Interviewer: The target is an SCP orthologue domain-containing protein from Actinomycetes: MKHLHGPELSAEARRGVEKVAPWVRSPDDQPRPPRADVAAAVRLSLKVLEELAPGHSVEVRVPPFGAIQCIAGLEHRRGTPPNVVQCSPLTWLRLVVGEEDFFGSDADTSGTRASSIAEHLPLFRI

The starting nanobody is: EVQLVESGGRLVRTGGSLRLSCAASGSTSSLHKMGWFRQAPGKEREVVALIKLSDDRTWHADFVKGRFTISRDNAKNTVYLQMNSLKPEDTAVYYCAAFRLGKRDGYWGQGTQVTVSS

Predicted starting complex, target first:
């Protein structure tokens, strides 16, 4: 997992997301998957975004499983709000597969550039 | 169902100001966010500003920060975009959009043309 990149990363991320997809599509009607499966799906899909849009201008946090920095541009400067998107694992995975629109999600967004990640979502059509 | 009607787009000179309005009607109680997007000829639609309807928290794109301000009235069914210090690159069709929490699709208006002349 640590050394995955490019097409191998994308394939592993898709597989991880597909493993939890029934729950992601219908969370009220499907059992919650094992924690390890949710964690893998979150971590792999975060790495896909990091590779797709490398940079340090926006932080995406999906506690408890991970966080990345992404999006080209200037890093956070002192005296300005940081650019952060934070959401639950379920919300993140729903954004990843296009079950929610970023602008309609409950993701906690701060800073003037944080919504820039929306142009890279969804990561997978499943 | 939600309907969005934009108004206020027109021709203005560089350095001028303009205020756009968007009236929302229909099943508006389910709306989570509203905002403004724009699309110039040959370019993709881009977010300009957003407002979260529960607490009036706002977001503005970097390219308009300090020049454009999103707001809404106390009735909470109309949002505004105050545009100051307009530049020719602000020329675009401006769209109002509204989004329900956790849903795939948003609602979109028909757009209002803003043209900034030299």
């Amino acid at each position: 997992m640590k050394h995955l990149h490019g097409p191998e990363l994308s394939a592993e991320a898709r597989r991880g997301v597909e493993k939890v997809a029934p729950w992601v599509r219908s969370p009220d009607d499907q059992p919650r998957p094992p924690r390890a499966d949710v964690a893998a799906a979150v971590r792999l899909s975060l790495k896909v975004l990091e590779e797709l849009a490398p940079g340090h201008s926006v932080e995406v946090r999906v506690p408890p499983f991970g966080a990345i920095q992404c999006i080209a541009g200037l890093e956070h400067r002192r005296g300005t709000p940081p650019n952060v998107v934070q959401c639950s694992p379920l919300t993140w995975l729903r954004l990843v597969v296009g079950e929610e629109d970023f602008f309609g999600s409950d993701a906690d967004t701060s800073g003037t550039r944080a919504s820039s990640i929306a142009e890279h979502l969804p990561l997978f059509r499943i | 169902e939600v309907q969005l009607v934009e108004s206020g787009g027109r021709l203005v000179r560089t350095g001028g100001s303009l205020r756009l309005s968007c009236a929302a009607s229909g099943s508006t109680s389910s709306l989570h966010k509203m905002g403004w997007f724009r699309q110039a000829p040959g370019k993709e639609r881009e977010v300009v500003a957003l407002i979260k309807l529960s607490d009036d928290r706002t977001w503005h794109a970097d390219f308009v920060k300090g020049r454009f301000t999103i707001s809404r009235d106390n009735a909470k069914n109309t949002v505004y975009l105050q545009m100051n210090s307009l530049k020719p690159e602000d020329t675009a069709v401006y769209y109002c959009a509204a989004f329900r929490l956790g849903k795939r699709d948003g609602y979109w208006g028909q757009g209002t043309q803003v043209t900034v002349s030299s």

Where do they meet?

Designer: Mostly along a loop around target F103, and a strand carrying target D108 and T109. None of these binders has been made or tested; structures and outcomes alike are computed. Numbering runs sequentially along each chain, and residues are the binder's unless called the target's.

Interviewer: The start is our template, meaning the best design so far. In CDR1, K33 grazes target F103 and S105. Does K33→F disrupt association?

Designer: Yes, predicted association is severely disrupted. No reliable pose emerges, so the cause is unclear, though a rigid ring may not fit where flexible lysine does.

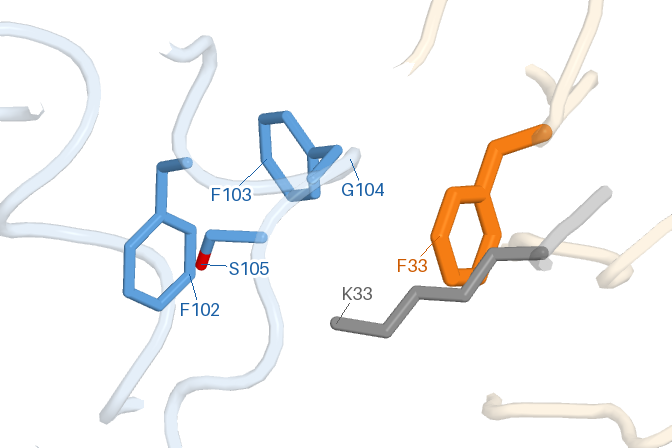
K33→F beside target F103 and S105, with the old side chain gray, the new orange and target residues blue. In every panel, a dashed line is a polar contact in that particular model; the text goes by what most predictions agree on, which may be fewer bonds.

Interviewer: In CDR3, F99 rests against target D101, F103 and G104, while K103 shares a backbone hydrogen bond with target D101. Is the binder worse after F99→Q + K103→Y?

Designer: Yes, it is predicted to bind far worse, without a trustworthy pose. Lost aromatic packing is plausible, but either mutation could be responsible.

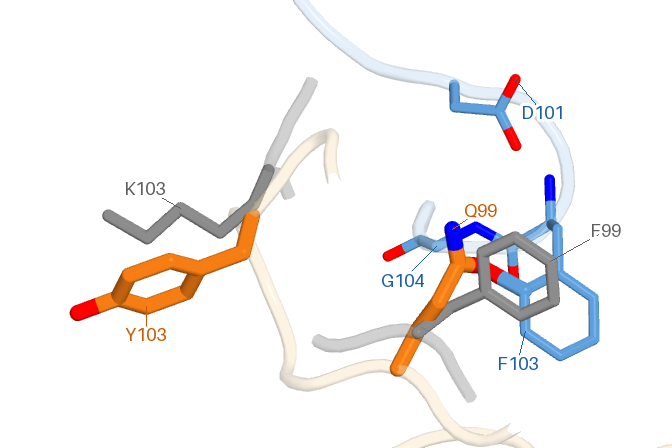
F99→Q + K103→Y beside target D101, F103 and G104.

Interviewer: H32, in CDR1, touches target G104 and hydrogen-bonds to the backbone of target S105. Does H32→Y cost us anything?

Designer: No, it gains predicted binding and becomes the template. Y32 lies against target D106, and G102 gains a backbone hydrogen bond to target R94. The larger ring may seat both loops better.

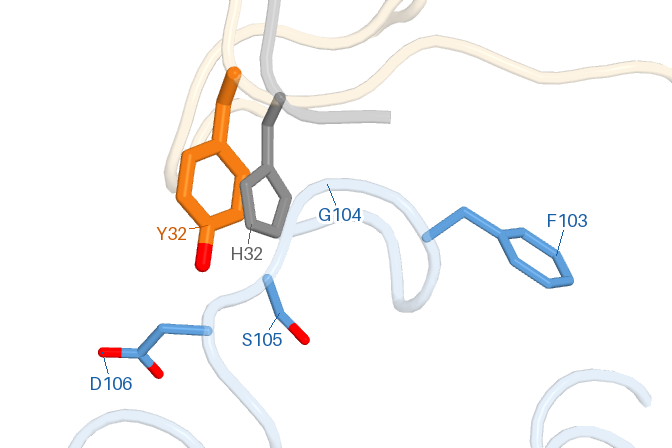
H32→Y beside target G104, S105 and D106.

Interviewer: In CDR2, W59 now contacts target T112 and S115 and hydrogen-bonds to target G111's backbone. In CDR3, G102's backbone bonds to target R94 and G104. Is W59→N + G102→F a gain, a loss or neutral?

Designer: A large predicted loss, with no dependable pose. Removing tryptophan's broad surface, glycine's flexibility or both could explain it.

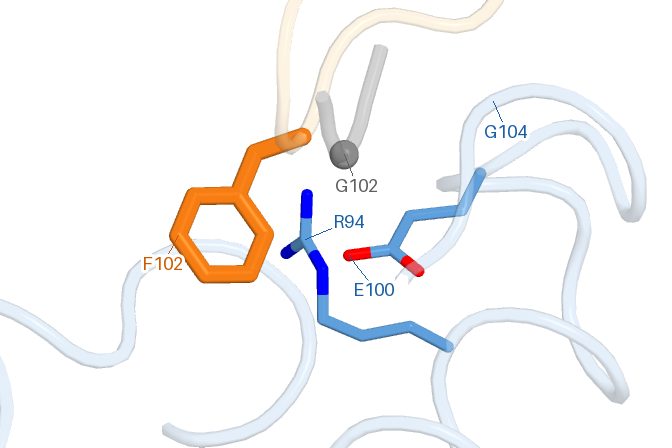
G102→F beside target R94, E100 and G104.

Interviewer: At those same positions, can W59→N + G102→Y out-bind the template?

Designer: No, it falls short in the prediction. N59 hydrogen-bonds to target T109; Y102 keeps the bond to target R94 and adds one to target D106. K33 gains a bond to target F103's backbone, but the backbone pairings with target D101 and G104 disappear. Tyrosine's hydroxyl may explain the milder loss than with phenylalanine.

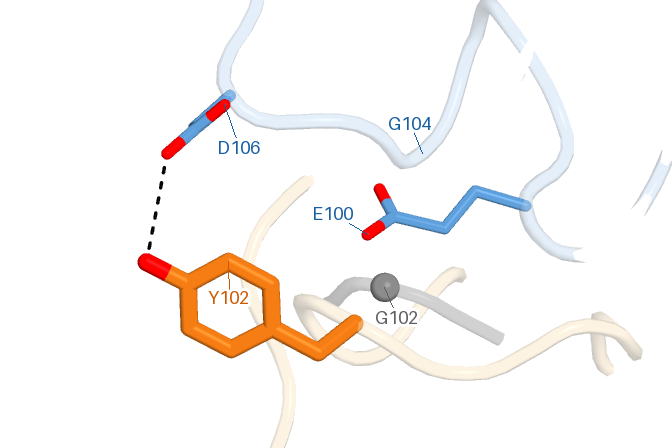
G102→Y beside target E100, G104 and D106.

Interviewer: The template's W59 still meets target G111, T112 and S115, and F99 meets target F103 and G104. Is W59→T + F99→Y going to bind worse?

Designer: No, better, as modelled, and both mutations carry forward. T59 only brushes target T109, while Y99 covers target D101, F103 and G104. Tyrosine may suit this partly polar patch, though neither mutation is isolated.

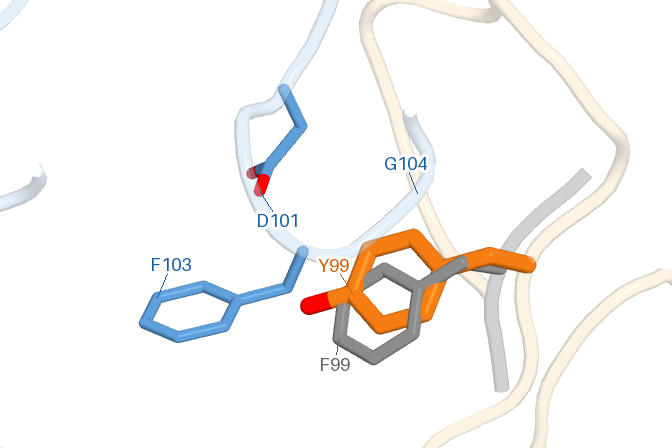
F99→Y beside target D101, F103 and G104.

Interviewer: Y32 leans on target D106. Does Y32→N disrupt association?

Designer: Yes, computed association suffers badly, and no convincing pose remains. Asparagine is probably too small to replace the ring's packing.

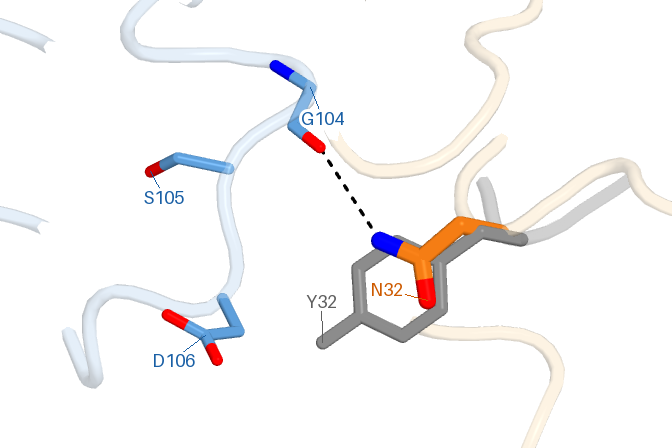
Y32→N beside target G104, S105 and D106.

Interviewer: Y32→N + Y99→G also removes the ring against target D101, F103 and G104. Is this candidate worse than the template?

Designer: Yes, it is expected to bind far worse, with its placement uncertain. Y32→N alone already does that, so glycine's share is unknown.

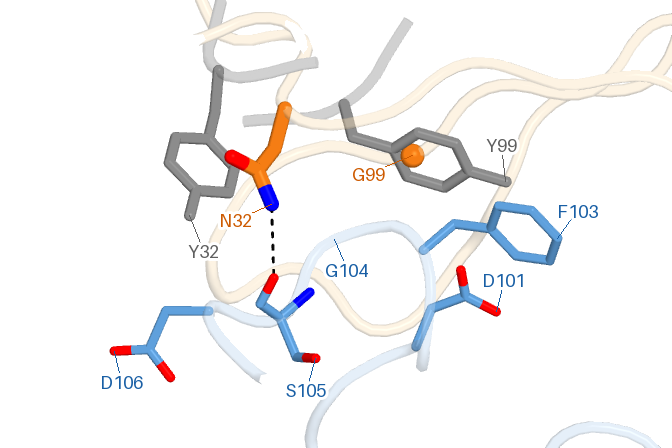
Y32→N + Y99→G beside target D101, F103 and D106.

Interviewer: K33 now hydrogen-bonds to the backbone of target F103 and S105, and L50, in CDR2, touches target F103. Does K33→W + L50→I cost us binding?

Designer: Yes, much predicted binding is lost, and the pose changes. W33 meets target G6, P7 and L52 and hydrogen-bonds to target S10; I50 also meets target L52. As with phenylalanine, a ring at 33 may not suit the original site, though I50 could contribute.

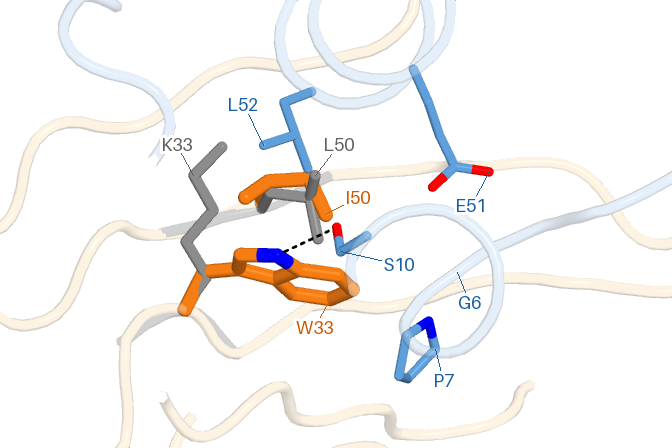
K33→W + L50→I beside target G6, P7, S10 and L52, with the old binder laid onto the new pose.

Interviewer: Y32 contacts target D106, and R57, in CDR2, forms a salt bridge with target D108. Label Y32→H + R57→Q as gain, loss or neutral.

Designer: A predicted loss. H32 bonds to target S105's backbone again, and Q57 finds no lasting contact. Histidine already trails tyrosine here, so the salt bridge's own worth is uncertain.

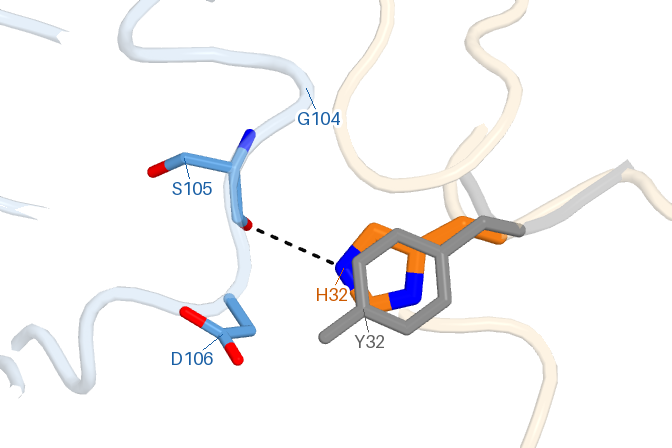
Y32→H beside target G104, S105 and D106.

Interviewer: L50 sits against target F103, and L101, in CDR3, against target S105 and D106. Can L50→M + L101→N out-bind the template?

Designer: No, its predicted binding falls far short, without a credible pose. Either leucine may supply packing that its replacement cannot.

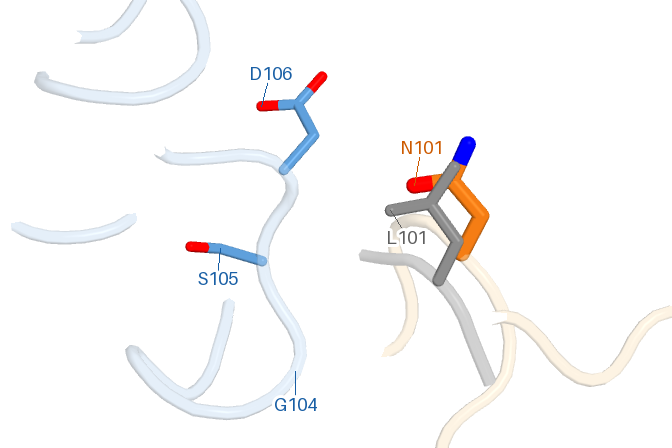
L101→N beside target G104, S105 and D106.

Interviewer: Y32→H + Y99→E replaces the tyrosines contacting target D106 and target D101, F103 and G104. Is it going to bind worse?

Designer: Yes, far worse by prediction, with no settled pose. Other designs keep a pose with H32, so suspicion falls on glutamate, which removes a ring and puts negative charge near target D101.

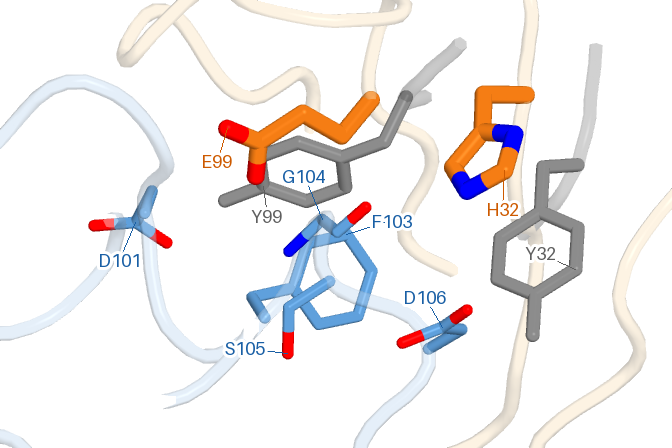
Y32→H + Y99→E beside target D101, F103 and D106.

Interviewer: Back to L50, against target F103. Does L50→F disrupt association?

Designer: Yes, modelled association weakens. F50 still touches target F103, so the contacts don't explain it; leucine's shape may simply fit better.

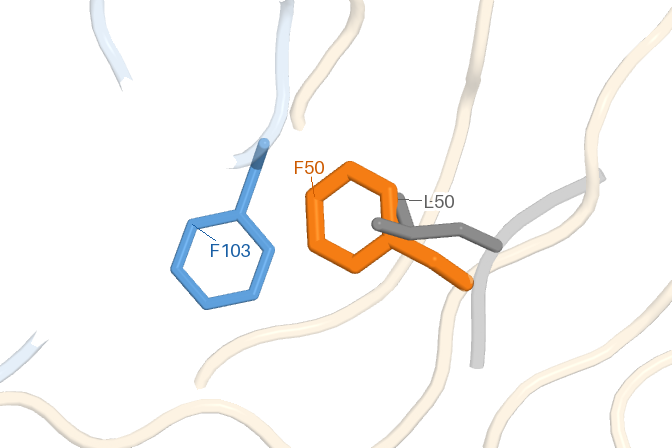
L50→F beside target F103.

Interviewer: Y32→K + Y99→F again changes the tyrosines by target D106 and F103. Is this candidate a worse binder?

Designer: Yes, predicted binding is far worse, and the pose is unresolved. F99 appears in earlier templates, so lysine is the likelier cause. A positive charge near target D106 apparently cannot substitute for the ring.

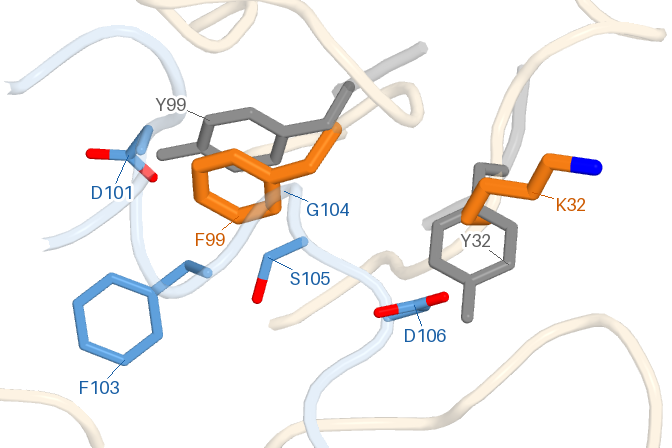
Y32→K + Y99→F beside target D101, F103 and D106.

Interviewer: In CDR3, R100 skims target G104, while R104 hydrogen-bonds to target G98's backbone and forms a salt bridge with target E99. Does R100→E + R104→K cost us anything?

Designer: No, it gains computed binding and becomes the template. E100 still hardly reaches target G104. K104 loses the backbone bond but lies against target E99, keeping the salt bridge. That packing may help, as might less crowding of positive charges in CDR3; the two mutations cannot be separated.

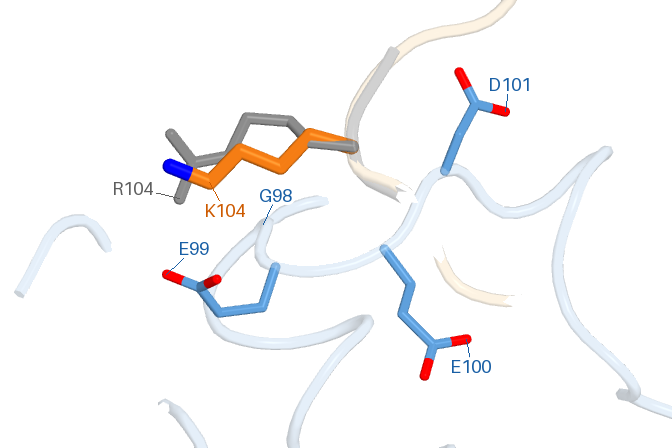
R104→K beside target G98, E99, E100 and D101.

Interviewer: Which candidate is best overall?

Designer: The one carrying H32→Y + W59→T + F99→Y + R100→E + R104→K: EVQLVESGGRLVRTGGSLRLSCAASGSTSSLYKMGWFRQAPGKEREVVALIKLSDDRTTHADFVKGRFTISRDNAKNTVYLQMNSLKPEDTAVYYCAAYELGKKDGYWGQGTQVTVSS

It is predicted to bind far better than the start, with moderate confidence in its interface.

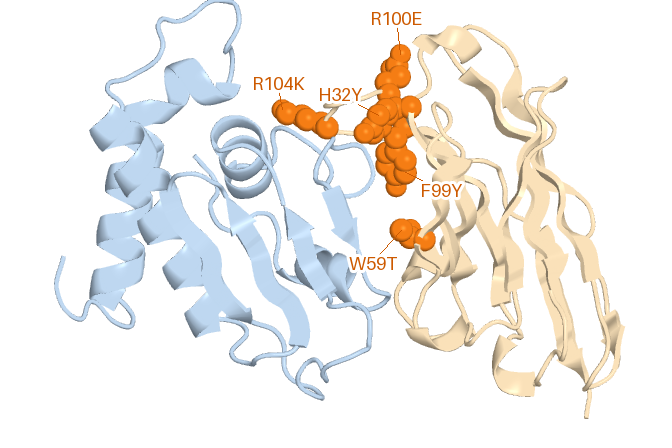
The final complex, target pale blue and binder pale orange, with side chains that differ from the start as orange spheres.

Interviewer: What does this target want from a binder?

Designer: The predictions favor a hydrophobic cradle for target F103, built from framework F37 and V47, leucine at 50 and an aromatic ring at 99, tyrosine in the best design. They favor tyrosine at 32, which ends up against target G104, and lysine at 33, bonding to target F103's backbone.

Along CDR3, the best design keeps L101 against target S105 and D106, and backbone hydrogen bonds from G102 and K103 to target R94, G104 and D101. R57 and K104 offer positive charges to target D108 and E99, respectively. Position 59 can be small, at least alongside Y99.

The predictions argue most directly against phenylalanine at 33 or 50 and giving up tyrosine at 32. Less certainly, because those mutations come in pairs, they disfavor removing the ring at 99, making 101 polar or putting a ring at 102.